Student: How does a small protein grip a helical surface crowded with lysines and arginines, whose flexible, charged side chains are so comfortable in water? That is the problem at this site on a bacterial DUF6076 domain-containing protein.

The target is: GHAPKKCRICGKWFLTTNARHTKYCGGYAPGDKLHRTCRQIGNLKGREQRELADDHPLKQIYEKRLNTINRYVKRGALDSDLAEVMKKLAKDKMLRAVSNVAYAKGAYEKEMEQATLMEEAKMKSR

The starting minibinder is: GPRSVREIVREAYERYKPLADQGNFEAAMRGLEEQVDRETTDNSPELSRLIDEAYEELKARAARQ

Backbone model:
Amino acid sequence: GHAPKKCRICGKWFLTTNARHTKYCGGYAPGDKLHRTCRQIGNLKGREQRELADDHPLKQIYEKRLNTINRYVKRGALDSDLAEVMKKLAKDKMLRAVSNVAYAKGAYEKEMEQATLMEEAKMKSR
Amino acid sequence: GPRSVREIVREAYERYKPLADQGNFEAAMRGLEEQVDRETTDNSPELSRLIDEAYEELKARAARQ
């Protein structure tokens, strides 16, 4: 059967038979000057994240955050469902920072702080 | 020069050890984690091991109350 899921690129709801793994709709991304689909943009961003060097500064901030989130879950200090929301937000912010120098030099590090990310995750989980 | 991750964790441990000695393990551990998070961007296995060691030491101190 199909399940509804929110596209991580455009924010529109779509139906999928693989809700657990599908992150992007097949529609065209609004405002994309290259007329790419959300799936094309999302897959490119995923490839770019996987191709970053391990010592890349933006990736190091992201990996530290993941390790810290995992330690909190291990100690019972953070709910695992909330932790999954935090990890998704952290990945999206890292991918945004890779493609947006102003964000990378500006808000990225503050938004990736444990308390800030946890507050944002709580708001999105309401 | 810059402090090593070992020095950072040790300093945070000593700062929050009194809370554990008063039996307040959760506040001690929360303080330690927040300080270490502010003071380094390191994500090495060494940092994780040092934090785990501090966790066990703070837990043991709090249990002695």
């Amino acid at each position: 059967g199909h399940a509804p899921k929110k596209c991580r690129i455009c924010g529109k709801w779509f139906l999928t038979t693989n809700a657990r793994h599908t992150k992007y709709c097949g529609g065209y991304a609004p405002g994309d000057k290259l007329h790419r689909t959300c799936r094309q943009i999302g897959n490119l961003k995923g490839r770019e994240q996987r191709e970053l060097a391990d010592d890349h500064p933006l990736k190091q901030i992201y990996e530290k955050r993941l390790n810290t989130i995992n330690r909190y879950v291990k100690r019972g200090a953070l709910d695992s469902d909330l932790a999954e929301v935090m990890k998704k937000l952290a990945k999206d912010k890292m991918l945004r920072a890779v493609s947006n120098v102003a964000y990378a030099k500006g808000a990225y590090e503050k938004e990736m702080e444990q308390a800030t990310l946890m507050e944002e995750a709580k708001m999105k989980s309401r | 020069g810059p402090r090593s991750v070992r020095e950072i964790v040790r300093e945070a441990y000593e700062r929050y050890k009194p809370l554990a000695d008063q039996g307040n393990f959760e506040a001690a551990m929360r303080g330690l984690e927040e300080q270490v998070d502010r003071e380094t961007t390191d994500n090495s296995p060494e940092l994780s091991r040092l934090i785990d060691e501090a966790y066990e030491e703070l837990k043991a101190r709090a249990a002695r109350q």

Tutor: We can explore it through swaps, comparing each design with the baseline, the best one so far. All structures and binding outcomes here are predictions, with no experimental measurements behind them. The binder meets the site with its second and third helices and the loop between them.

Student: What happens with Asp37Arg and Asp52Gly together?

Tutor: Binder Asp37, in helix 2, forms salt bridges with target Lys64 and Arg65, plus a backbone hydrogen bond with Lys64. Asp52, in helix 3, pairs with target Lys74. The design is predicted to bind worse. No reliable pose emerges, so the cause is uncertain, though arginine may repel this basic patch and glycine may loosen the helix.

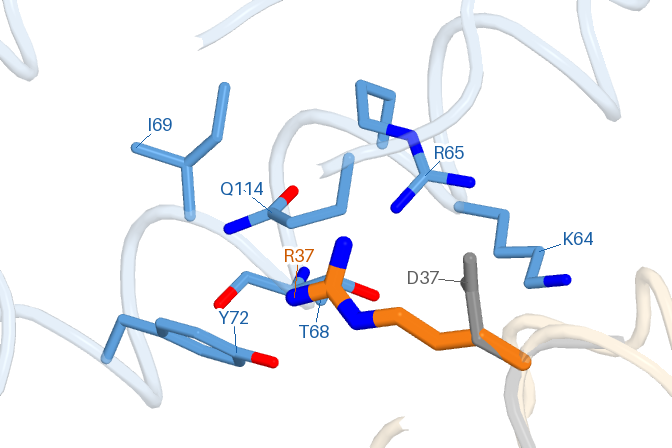
Asp37Arg is overlaid on the earlier pose near target Lys64 and Arg65, with the old side chain gray, the new one orange and target residues blue. Dashes in these pictures mark polar contacts in a single prediction; only those that persist from model to model count as bonds in the text.

Student: And Asp37Asn alone?

Tutor: Replacing that partner of target Lys64 and Arg65 with a similarly sized amide is expected to reduce affinity. Asparagine cannot form salt bridges, but without a trustworthy pose we cannot tell whether that is the reason.

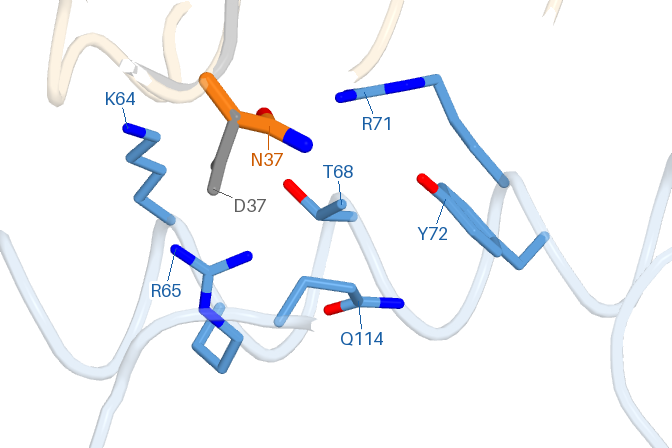
Asp37Asn is overlaid on the earlier pose beside target Lys64 and Arg65.

Student: What about Ile51Thr with Tyr55Ile, in helix 3?

Tutor: Binder Ile51 rests against target Arg71, and Tyr55 against target Arg75. Predicted binding is worse, and the binder's placement is uncertain. Smaller side chains may cover those arginines less well, though neither swap is tested separately.

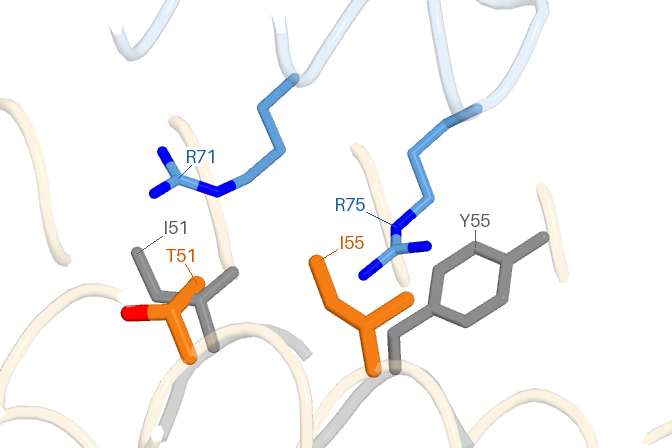
Ile51Thr and Tyr55Ile appear with target Arg71 and Arg75.

Student: How does Glu34Arg fare?

Tutor: Glu34, in the binder's second helix, has no lasting contact with the target. The swap is expected to reduce affinity and yields no dependable pose. Contacts don't explain this, but extra positive charge may be unwelcome near a basic site.

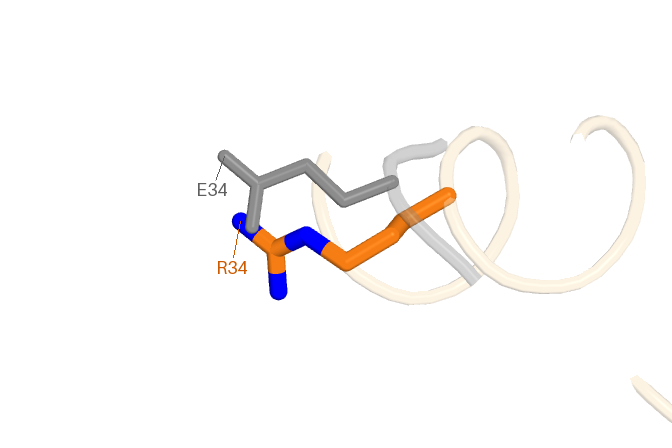
Glu34Arg is shown with no target residue close enough to draw.

Student: Suppose we combine Met29Trp and Asp42Gln?

Tutor: Met29, in helix 2, lies against target Arg75, while the loop's Asp42 only grazes target Lys64. This pair is predicted to bind worse, with no clear docking arrangement. Tryptophan's bulk or the lost acid could be responsible.

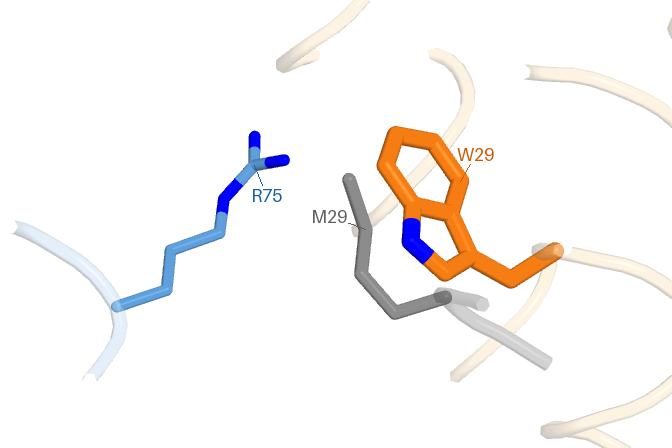
Met29Trp is shown beside target Arg75.

Student: What about Asp37Glu with Asp42Pro?

Tutor: Binder Asp37 bridges to target Lys64 and Arg65, and Asp42 brushes that lysine. Changing both is expected to reduce affinity. The new contacts are unresolved; glutamate keeps the charge but may be too long, and proline may constrain the loop awkwardly.

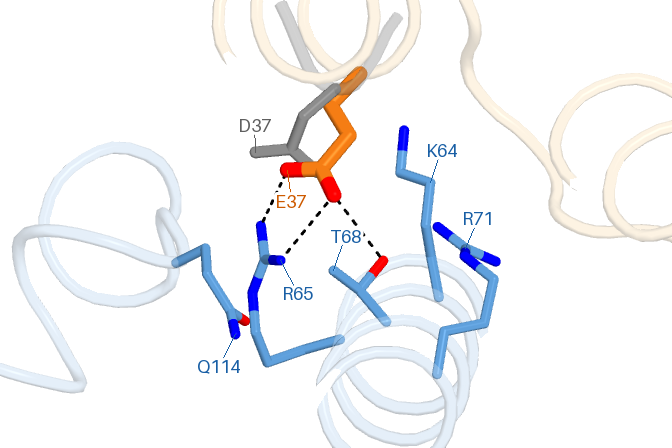
Asp37Glu appears with target Lys64, Arg65 and Thr68.

Student: And Asp37Asn with Asp42Glu?

Tutor: These replace the same two binder acids near target Lys64, and the design is predicted to bind worse, without a settled pose. Asp37Asn is unfavorable alone, so it may be enough to account for this.

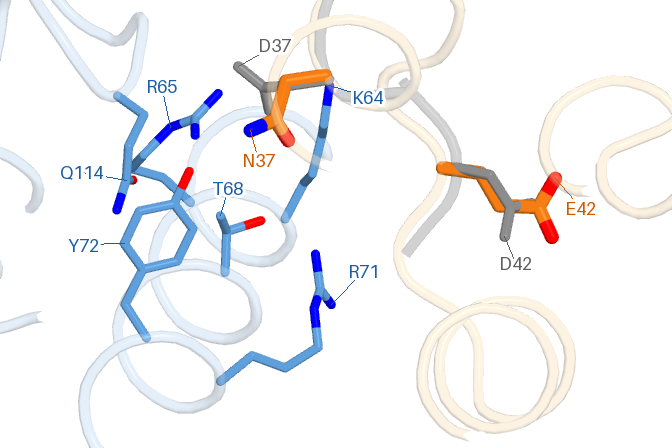
Asp37Asn and Asp42Glu are overlaid on the earlier pose near target Lys64 and Arg65.

Student: What does Asp52Gln do by itself?

Tutor: It removes the binder acid paired with target Lys74, and is expected to reduce affinity. No convincing complex is modelled, but the result suggests that a neutral amide substitutes poorly in that charge pair.

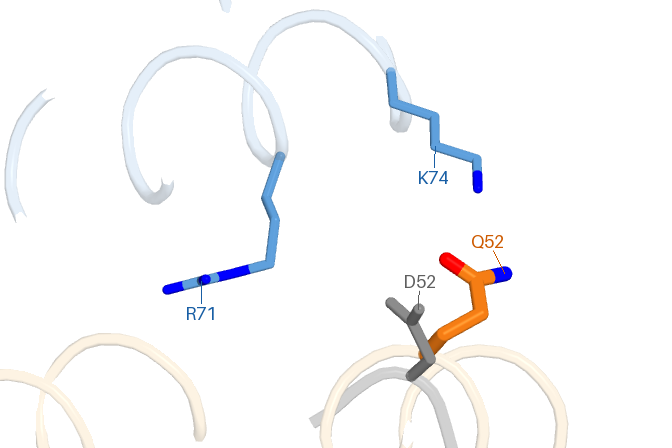
Asp52Gln is shown with target Arg71 and Lys74.

Student: How about Arg30Phe and Glu39Leu?

Tutor: Both positions lie in helix 2, and neither original residue touches the target consistently. The prediction is worse binding, with no reliable pose. The contacts offer no explanation.

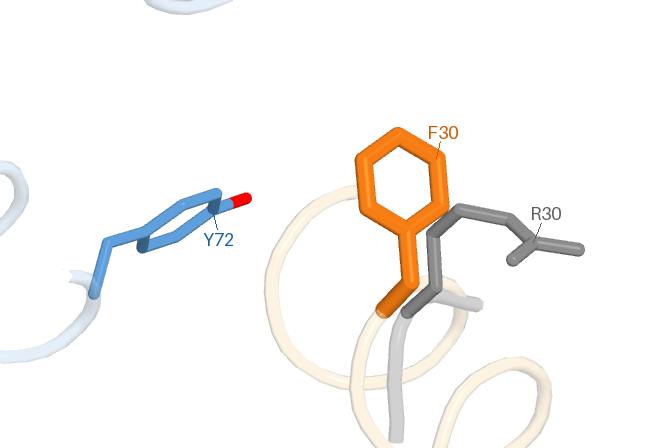
Arg30Phe appears near target Tyr72.

Student: What happens with Asp37Gln?

Tutor: The binder's partner for target Lys64 and Arg65 becomes longer and neutral, which is expected to reduce affinity. Its new contacts are uncertain. Taken with the other replacements, this hints that the position is sensitive to shape or hydrogen-bonding geometry.

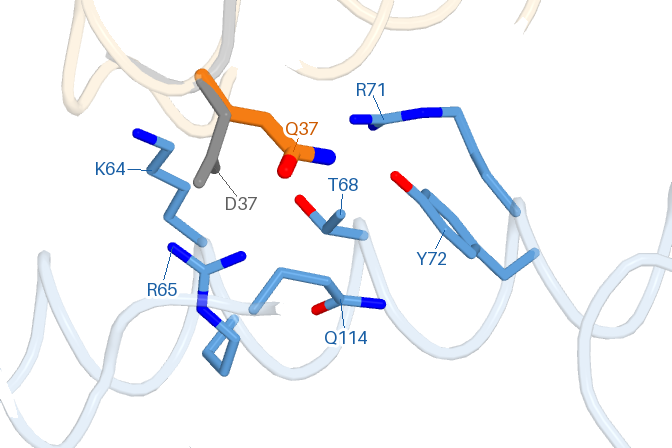
Asp37Gln is overlaid on the earlier pose beside target Lys64 and Arg65.

Student: And Thr41Ile, in the loop?

Tutor: Binder Thr41 just skims target Lys64. Predicted affinity is about the same. Isoleucine nestles against target Gln60, Ile61 and Lys64, but that extra contact apparently brings little net benefit. The starting sequence remains the baseline.

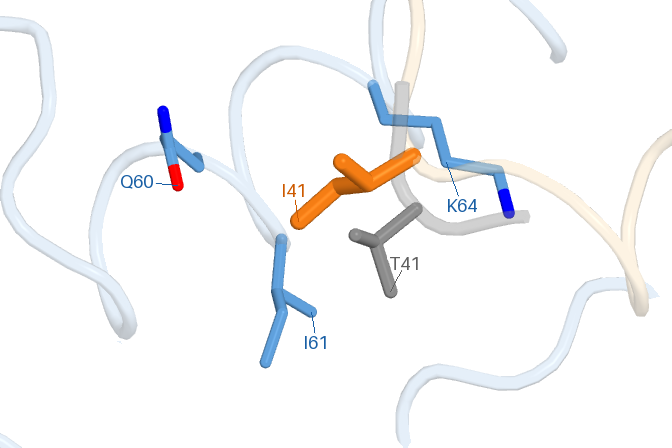
Thr41Ile is shown with target Gln60, Ile61 and Lys64.

Student: What about Glu33Arg?

Tutor: Glu33, in helix 2, forms salt bridges with target Arg71 and Arg75 and leans on target Tyr72. The design is predicted to bind worse and cannot be placed with confidence. Putting an arginine between two others probably turns attraction into repulsion.

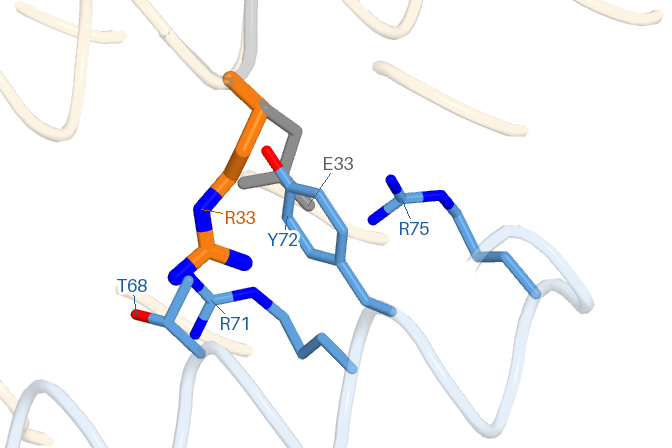
Glu33Arg is overlaid on the earlier pose near target Arg71, Tyr72 and Arg75.

Student: How do Phe25Leu and Arg30Asp fare together?

Tutor: Neither original residue, both in helix 2, makes steady contact with the target. The pair is expected to enhance affinity, and both swaps enter the baseline. Leu25 makes no lasting contact, but binder Asp30 and Glu26 now form salt bridges with target Arg75, while Glu33 loses its bridge to it. Trading a positive charge for a negative one there plausibly helps, although Leu25 may contribute too.

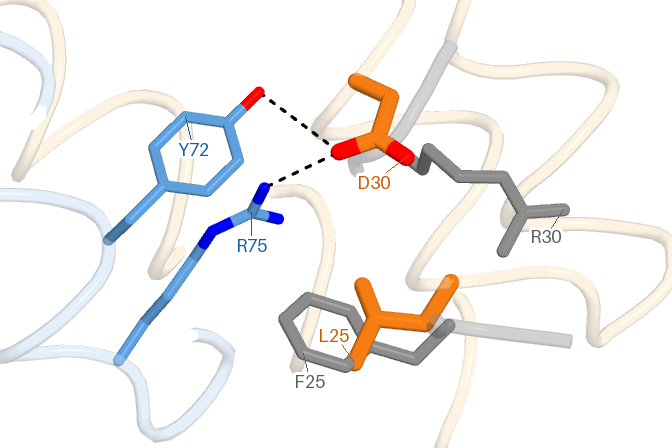
Arg30Asp and Phe25Leu appear with target Tyr72 and Arg75.

Student: On that baseline, what do Thr41Lys and Ser48Asp do?

Tutor: Binder Thr41 lightly touches target Gln60 and Lys64, and Ser48, in helix 3, scarcely reaches target Arg71. This design is predicted to bind better, so both swaps are kept. Asp48 forms a salt bridge with that arginine and a hydrogen bond with target Asn67, while Lys41 only grazes target Lys64. Binder Asn43 exchanges its backbone hydrogen bond with Asn67 for a side-chain one and leaves target Glu63. The new acid is the likelier cause, but it is not isolated.

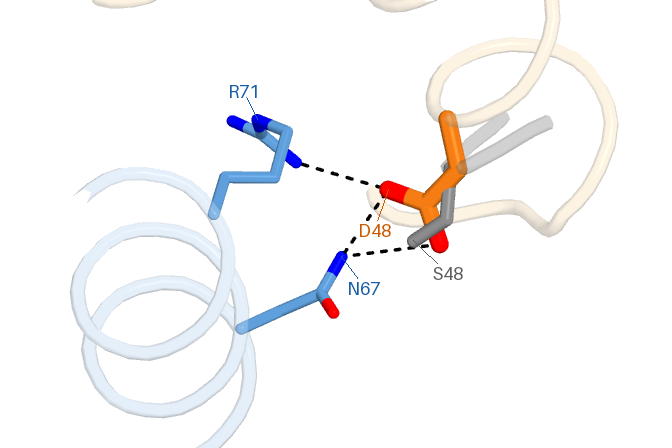
Ser48Asp is shown with target Asn67 and Arg71.

Student: What about Asp37Ser now?

Tutor: Binder Asp37 still bridges to target Lys64 and Arg65. Predicted binding is essentially unchanged, and the baseline keeps aspartate. Serine loses the salt bridges but retains the backbone hydrogen bond and adds another to Lys64. Elsewhere, binder Asp30 gains a hydrogen bond to target Tyr72, and Asn43 settles against target Asn67 as Asp48 loses its bond there. A small polar residue apparently suffices at position 37, at least in this background.

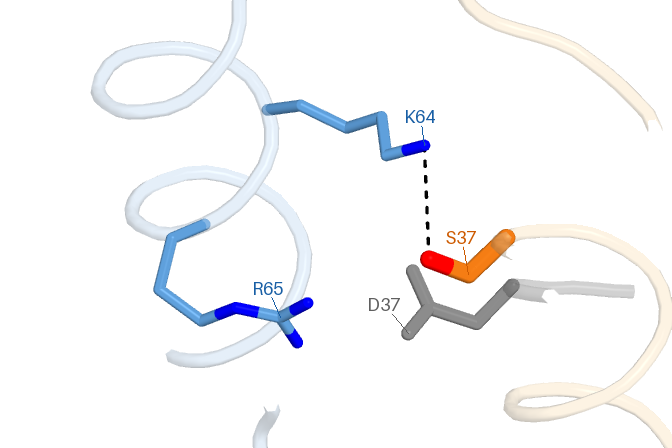
Asp37Ser appears beside target Lys64 and Arg65.

Student: And Asp30Pro?

Tutor: In the baseline, binder Asp30 pairs with target Arg75. The swap is expected to reduce affinity sharply. Proline hardly reaches that arginine, and it lacks the backbone NH that a helix uses, so both lost attraction and helix distortion are plausible.

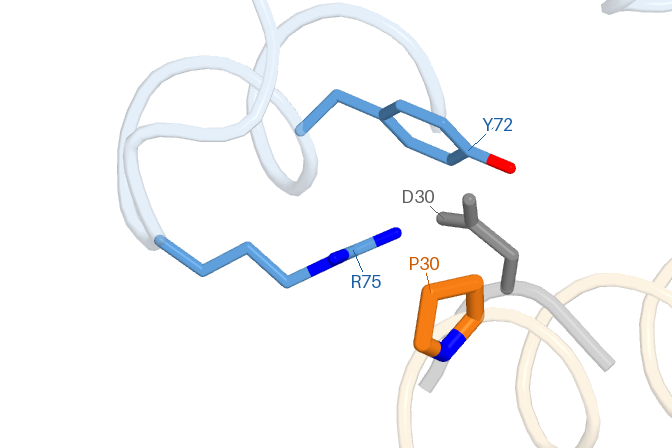
Asp30Pro is shown with target Tyr72 and Arg75.

Student: What happens with Glu26Phe and Asp37Asn?

Tutor: Glu26, in helix 2, now only brushes target Arg75 and Ala77, while Asp37 holds target Lys64 and Arg65. The design is predicted to bind far worse, and no credible pose emerges. Asparagine is unfavorable in the starting design too, and removing a second acid may compound the cost.

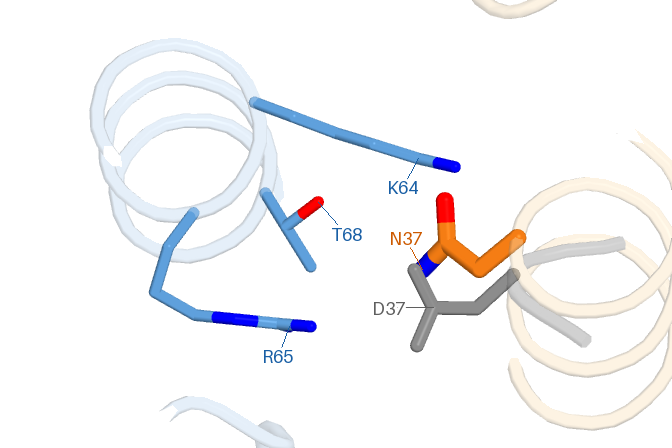
Asp37Asn appears with target Lys64, Arg65 and Thr68.

Student: How does Gly31Lys fare?

Tutor: Gly31 sits in helix 2 without any persistent target contact. The swap is expected to enhance affinity greatly, and it joins the baseline. Lysine makes no steady contact either, so the effect is probably indirect, perhaps a firmer helix once the flexible glycine is gone. Binder Glu33 regains its salt bridge with target Arg75 and lies against it, while Asp30 shifts from that arginine to a hydrogen bond with target Tyr72. Hydrogen bonds from binder Asp48 to target Asn67 and from binder Tyr55 to Arg75 disappear.

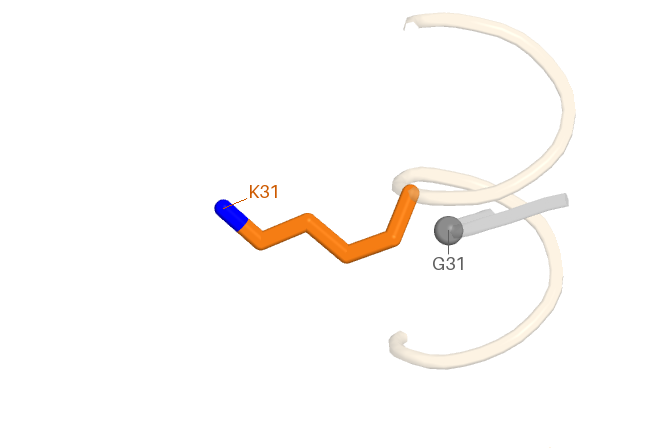
Gly31Lys is shown with no target residue near enough to draw.

Student: And Met29Lys with Ile51Val?

Tutor: Binder Met29 and Ile51 rest against target Arg75 and Arg71, respectively. Predicted binding is far worse. The replacements touch the same arginines, but binder Glu33 loses its hold on Arg75, which pairs with Glu26 and Asp30 instead. Asp30 gives up its bond to target Tyr72, and Asp48 regains one to target Asn67. Lysine may repel Arg75 and valine may pack less fully, but their effects cannot be separated.

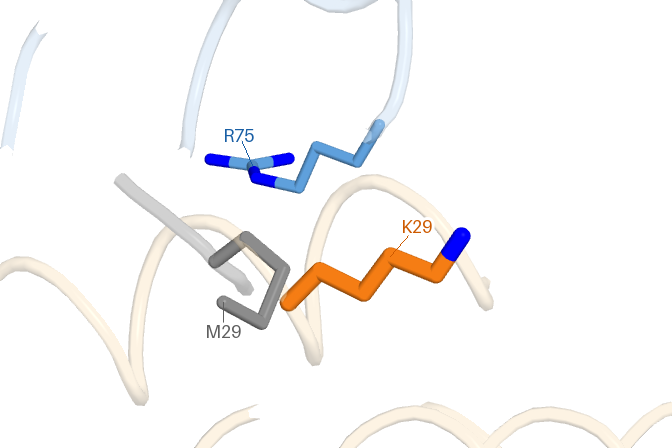
Met29Lys appears beside target Arg75.

Student: Which design comes out best overall?

Tutor: The one carrying Phe25Leu, Arg30Asp, Gly31Lys, Thr41Lys and Ser48Asp. It is predicted to bind far better than the start, with a confidently modelled interface.

Its sequence is: GPRSVREIVREAYERYKPLADQGNLEAAMDKLEEQVDRETKDNSPELDRLIDEAYEELKARAARQ

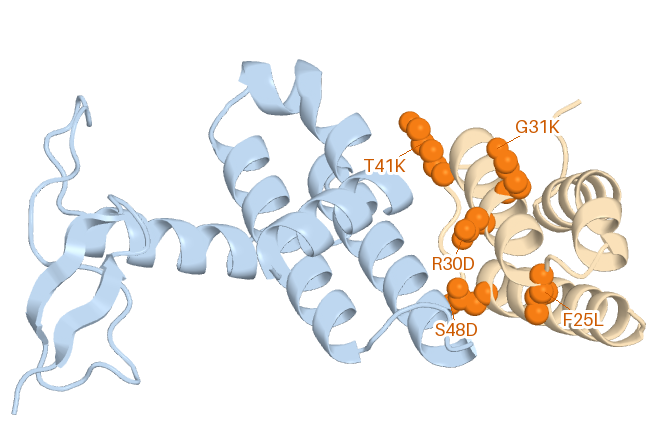
The final complex shows the target in pale blue and the binder in pale orange, with side chains that differ from the start as orange spheres.

Student: So what does this target want from a binder?

Tutor: The predictions favor acids placed opposite its basic side chains: binder Glu33 against target Arg71 and Arg75, Asp48 against Arg71, and Asp52 against Lys74. They also favor aspartate at binder position 30, within reach of target Tyr72 or Arg75. Position 37, facing target Lys64 and Arg65, suits aspartate, with serine tolerated in the one background examined.

Around those charges, they favor substantial packing side chains, with binder Met29 and Tyr55 against target Arg75 and Ile51 against Arg71, although that evidence comes from paired swaps. In the loop, Thr40 makes a backbone hydrogen bond with target Lys64, and Asn43 bonds to target Asn67. Away from the interface, lysine is preferred to glycine at position 31, possibly for helix stability, so positive charge is acceptable in some places.

The predictions argue against arginine at binder positions 33 and 34, amides at 37, glutamine at 52 and proline at 30. They also caution against choosing swaps by added contacts alone, since extra packing can leave predicted affinity unchanged, while a residue with no steady target contact can raise it greatly.